The starting design was a 126-residue nanobody (VHH) modelled against a phosphoglycerate mutase from Betaproteobacteria. All structures and outcomes described here were computational predictions, not laboratory measurements.

Target sequence: MQIFLIRHPRPLIAAGVCYGRLDVAGEDPRGAAERLRPLLPAGIPVVSSPLQRAQRLAEALHPAPQIDARLAEIDFGEWEGRPWTEIDRSLLDAWAADLLDFTPPGGESVASLQARAVECAAALRGDAVALITHGGVMRALLGHWLQLPVDEWSALKFEFASVTLIELTAGRATLRYANR

Starting nanobody: EVQLVESGGGLVQPGGSLRLSCAASGRTFSNYNMAWFRQAPGQEREFVAGISPSGGITLYADSVRGRFTNSRDNSKNTLYLQMNSLRAEDTAVYYCAAAYKSRSIGDEGPRAFDYWGQGTLVTVSS

Numbering runs sequentially along each chain, without an antibody scheme. The binder's CDR3 loop supplied most of the interface. Its Tyr100 hydrogen-bonded to target Asp93, its Lys101 formed a salt bridge with target Asp151, and its Asp107 paired with target Arg7 and Arg53. In CDR2, Ser52 and Ser54 hydrogen-bonded to target Glu152, while Arg27 of CDR1 lay near the similarly charged target Arg89.

## Mutant 1

Asp107Tyr+Pro110Gln, both in CDR3, was predicted to bind worse than the starting baseline. Tyrosine removed the charge that had paired with target Arg7 and Arg53, and glutamine replaced a proline resting on target Glu159 and Phe160. The mutant could not be placed reliably, so its own contacts were unknown.

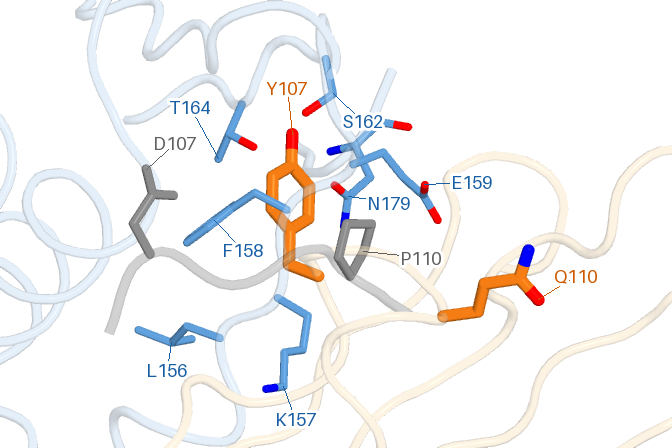
Asp107Tyr+Pro110Gln near target Lys157, Phe158 and Glu159, with old side chains gray, new ones orange and target residues blue. Each close-up shows one of several predicted models, with close polar atoms joined by dashes; the discussion ignores those that don't recur across predictions.

## Mutant 2

Predicted binding was weaker with Asn33Lys+Ile51Met+Leu59Val. In the baseline, Asn33 of CDR1 lay against target Ser154, whereas the two CDR2 residues only grazed target Ala155. A long, charged lysine may have fitted poorly, but no dependable pose emerged to confirm this.

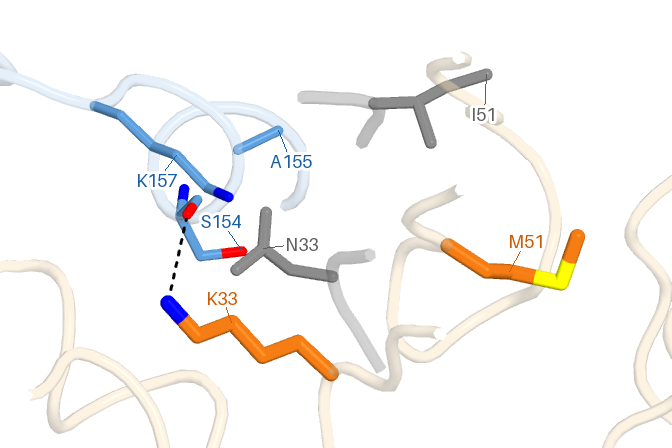
Asn33Lys+Ile51Met with target Ser154, Ala155 and Lys157.

## Mutant 3

Ser52Arg+Asp107Thr was a poorer predicted binder, and its placement was uncertain. Bulky arginine replaced the CDR2 serine bonded to target Glu152, while neutral threonine could not reproduce the CDR3 salt bridges to target Arg7 and Arg53. Either change could have been responsible.

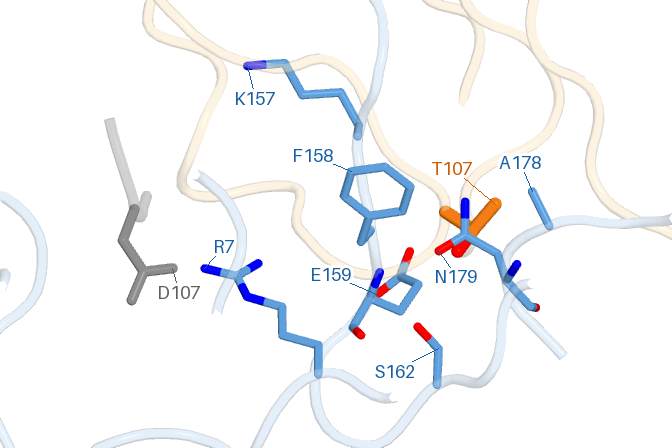
Asp107Thr near target Arg7, Lys157 and Phe158.

## Mutant 4

Computed binding went down with Asn33Asp+Ile105Asp, again without a reliable pose. Binder Asn33 had touched target Ser154, and Ile105 of CDR3 had nestled against target Leu99, Val110 and Ser154. Burying a charge in that largely hydrophobic patch would probably have been costly.

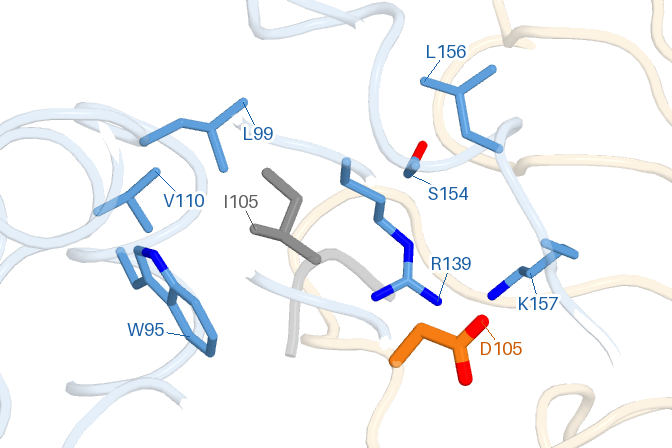
Ile105Asp among target Trp95, Leu99, Val110 and Ser154.

## Mutant 5

Ser54Ala+Gly106Asp was predicted to bind better and became the baseline. Gly106 of CDR3 had offered only a backbone hydrogen bond to target Arg139. In a shifted pose, aspartate formed salt bridges with target Arg7 and Arg139, touched Lys157 and hydrogen-bonded to the Phe158 backbone. In CDR2, Ala54 still bonded to target Glu152, through its own backbone. Matching an acid to the basic patch plausibly drove the gain, although neither mutation was tested alone.

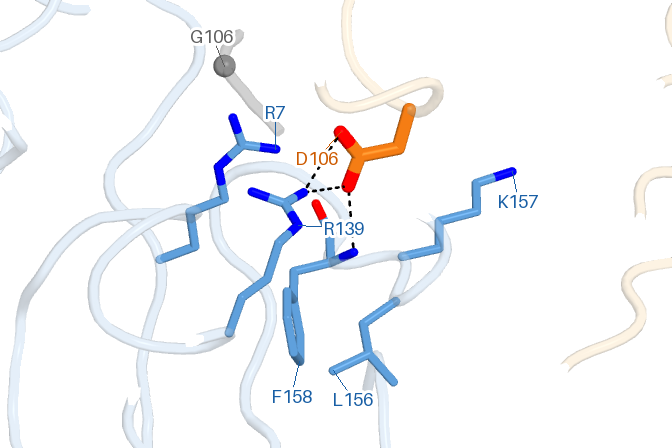
Gly106Asp with target Arg7, Arg139, Lys157 and Phe158.

## Mutant 6

The CDR3 pair Tyr100Ser+Ser102Asp weakened predicted binding. Binder Tyr100 had covered target Leu92 and hydrogen-bonded to Asp93, while binder Ser102 had leaned on target Trp95. The pose shifted and neither replacement held a consistent contact, suggesting that the loop had lost its grip on this helix.

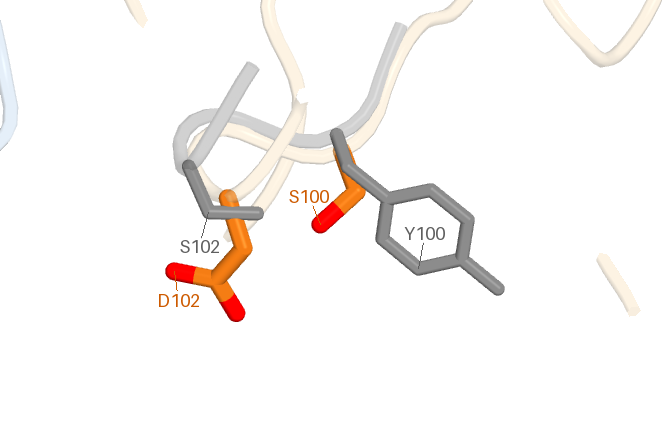
Tyr100Ser+Ser102Asp, with no target residue near enough to be drawn.

## Mutant 7

Leu59Trp+Arg103Tyr was predicted to bind worse. In CDR2, tryptophan pressed on target Ala155, which leucine had only brushed. In CDR3, tyrosine exchanged the arginine's contact with target Trp84 for Ile74, Trp95, Val110 and Gly136. The pose shifted and binder Ser104 lost its hydrogen bond to target Arg139, but the contacts did not clearly explain the decline.

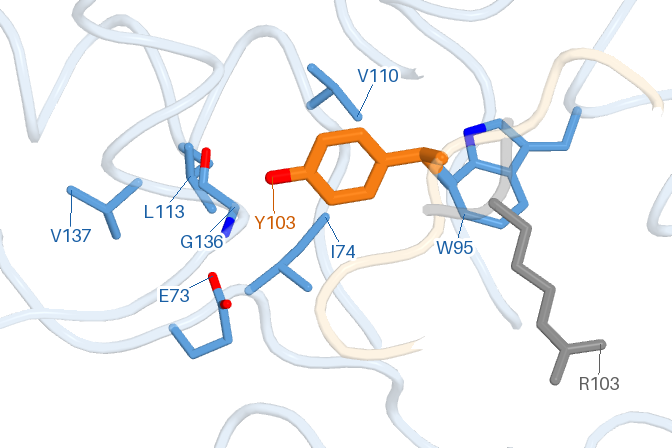
Arg103Tyr among target Ile74, Trp95, Val110 and Gly136.

## Mutant 8

With Asp107Glu+Asp114Ser in CDR3, computed binding went down. Glutamate kept the salt bridge to target Arg7, but the longer side chain put its charge near target Glu73. Serine gave up the salt bridge between binder Asp114 and target Arg89. Both changes appeared to worsen the charge match.

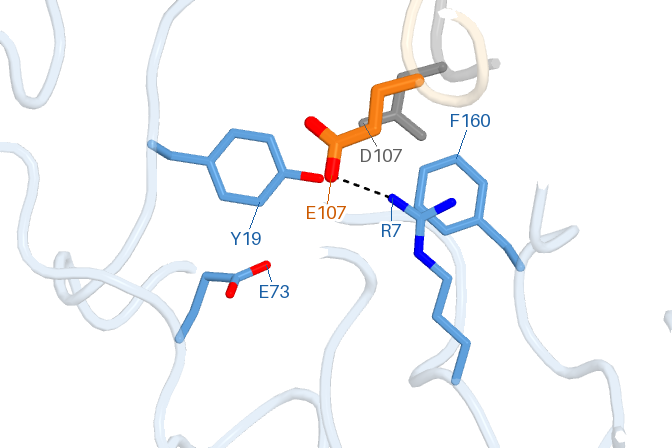
Asp107Glu beside target Arg7, Tyr19 and Glu73.

## Mutant 9

Asn31Tyr+Glu108Ile was a better predicted binder, and both mutations were carried forward. In CDR1, tyrosine extended the asparagine's contact with target Ala96 to Ala97, and such small helical side chains can offer a ring a flat surface. In CDR3, isoleucine gave up a hydrogen bond to the target Gly16 backbone and merely skimmed target Lys157. Binder Asp106 lost its bond to target Phe158, and binder Asp107 its salt bridge to target Arg7. The new packing may have outweighed these losses.

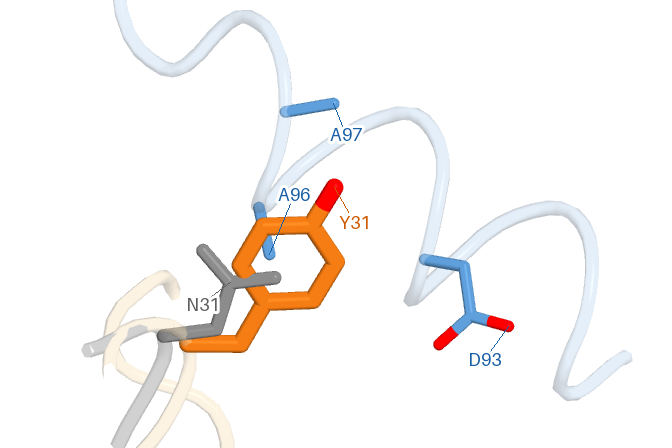
Asn31Tyr with target Asp93, Ala96 and Ala97.

## Mutant 10

Predicted binding was far weaker for Ser102Thr+Asp106Leu in CDR3. The nanobody adopted a different pose, in which its residue 102 left target Trp95 and its Leu106 met hydrophobic target residues, including Leu142, Leu156 and Phe158. Losing the salt bridges to target Arg7 and Arg139 probably removed an anchor.

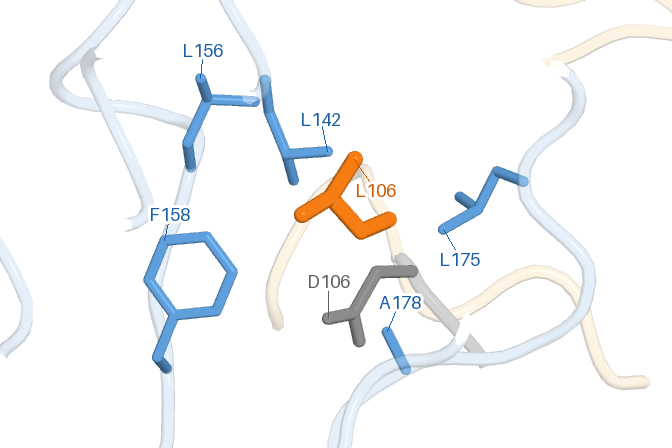
Asp106Leu among target Leu142, Leu156 and Phe158.

## Mutant 11

Computed binding went up with Ser102Val+Ser104Gly+Arg111Trp, making this CDR3 triple mutant the baseline. Valine kept the serine's contact with target Trp95 and added Ala96. Tryptophan covered target Ala15 and Gly16, where arginine had reached only Ala15. Glycine gave up a hydrogen bond to target Arg139, so the broader nonpolar packing seemed the likelier source of the gain.

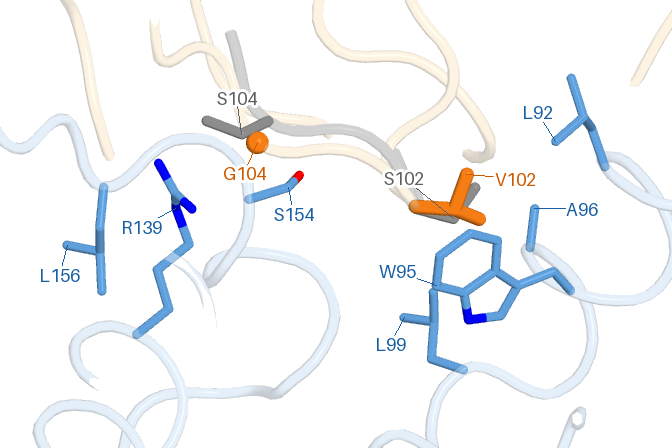
Ser102Val+Ser104Gly near target Trp95, Ala96, Arg139 and Ser154.

## Mutant 12

Tyr31Val+Val102Leu+Arg103Phe was a much poorer predicted binder. In CDR1, valine lost the tyrosine's contacts with target Ala96 and Ala97. In CDR3, leucine added target Leu92, and phenylalanine left target Trp84 for a pocket including Trp95, Val110 and Trp153. Binder Lys101 also lost its backbone hydrogen bond to target Ser154. As in mutant 7, an aromatic residue at 103 gained contacts in a design that fared worse, perhaps because it disturbed its neighbours.

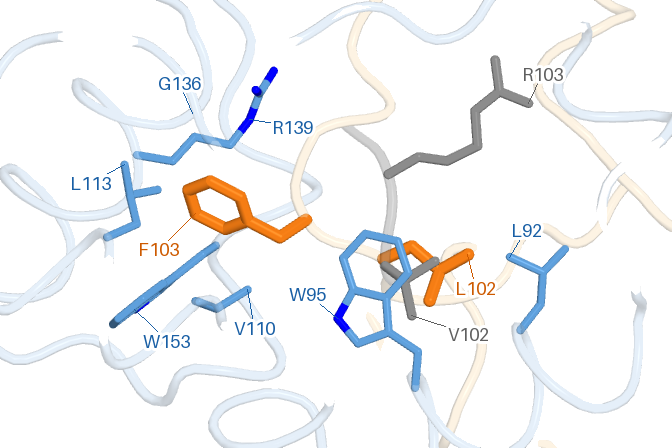
Val102Leu+Arg103Phe with target Leu92, Trp95, Val110 and Trp153.

## Mutant 13

Asn33Leu+Asp106Leu+Trp111Thr was predicted to bind far worse and yielded no trustworthy pose. The leucines could supply neither the CDR1 side-chain hydrogen bond to target Ser154 nor the CDR3 salt bridges to target Arg7 and Arg139. Threonine also removed the ring that had covered target Ala15 and Gly16.

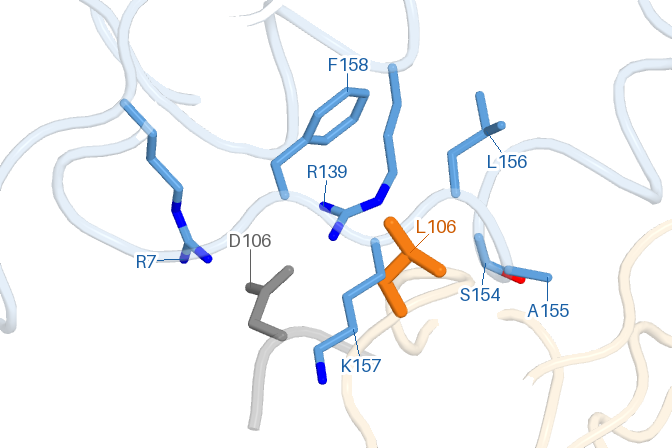
Asp106Leu near target Arg7, Arg139 and Lys157.

## Mutant 14

Computed binding went down sharply with Asn33Gly+Asp106Arg. Glycine removed the CDR1 side chain bonded to target Ser154, and arginine reversed the CDR3 charge facing target Arg7 and Arg139. Repulsion was a likely contributor, although the pose was too uncertain to show it.

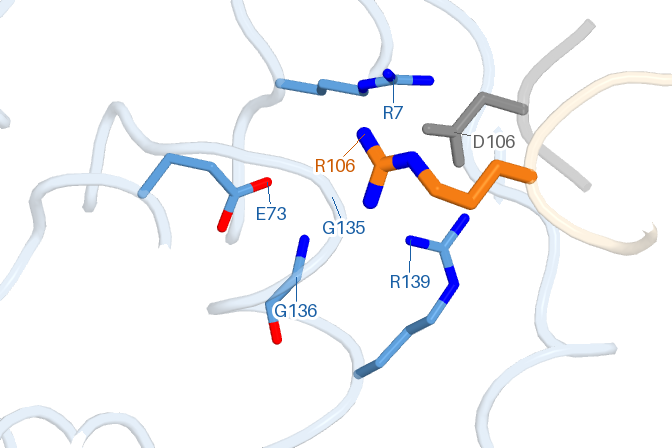
Asp106Arg near target Arg7, Glu73 and Arg139.

## Mutant 15

Predicted binding was stronger with Arg27Asn+Gly104Asn, and both mutations were kept. In CDR3, Asn104 lay against target Arg139 and hydrogen-bonded to it, where glycine had hardly reached. Binder Lys101 gained a hydrogen bond to the target Ala96 backbone. These additions apparently outweighed the lost salt bridge between Arg27 of CDR1 and target Asp93, as Asn27 made no lasting contact.

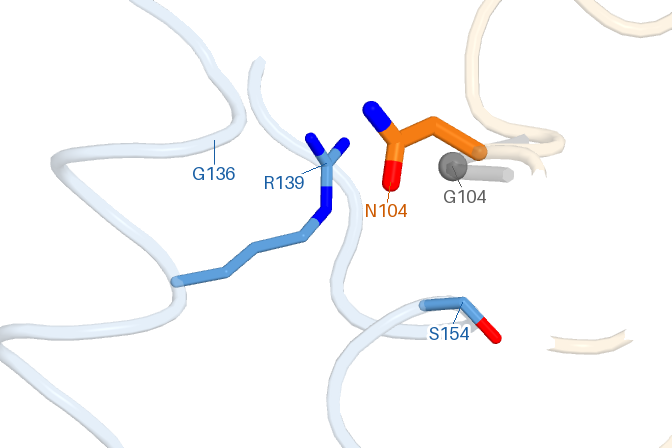
Gly104Asn with target Gly136, Arg139 and Ser154.

## The resulting design

Mutant 15 was the best design overall, with a confidently modelled interface and far stronger predicted binding than the start. It carried Arg27Asn+Asn31Tyr+Ser54Ala+Ser102Val+Ser104Asn+Gly106Asp+Glu108Ile+Arg111Trp.

Final sequence: EVQLVESGGGLVQPGGSLRLSCAASGNTFSYYNMAWFRQAPGQEREFVAGISPAGGITLYADSVRGRFTNSRDNSKNTLYLQMNSLRAEDTAVYYCAAAYKVRNIDDIGPWAFDYWGQGTLVTVSS

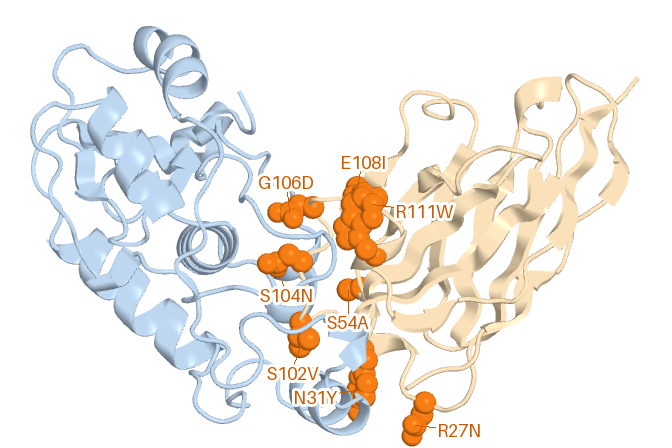
The whole final complex, with the target pale blue, the binder pale orange and side chains that differ from the start as orange spheres.

## What the target wanted from a binder

Because mutations always came in groups, preferences at single positions remained inferences. The predictions most clearly favored aspartate at binder position 106, paired with target Arg7 and Arg139, with a polar Asn104 alongside. Other charge pairs joined binder Lys101, Asp107 and Asp114 to target Asp151, Arg10 and Arg89, respectively.

Along the target helix from Leu92 to Ala97, the predictions favored tyrosines at binder positions 31 and 100 and a compact valine at 102. Binder Trp111 suited the target loop at Ala15 and Gly16, while the small polar binder residues Asn33 and Ser52 held target Ser154 and Glu152.

The predictions disfavored mutants that removed or reversed the binder's charge at 106, replaced Asn33 or Asp107, put an acid at 102 or 105, or shrank either tyrosine. Mutants with an aromatic residue at 103 were also poorer predicted binders, despite their additional packing.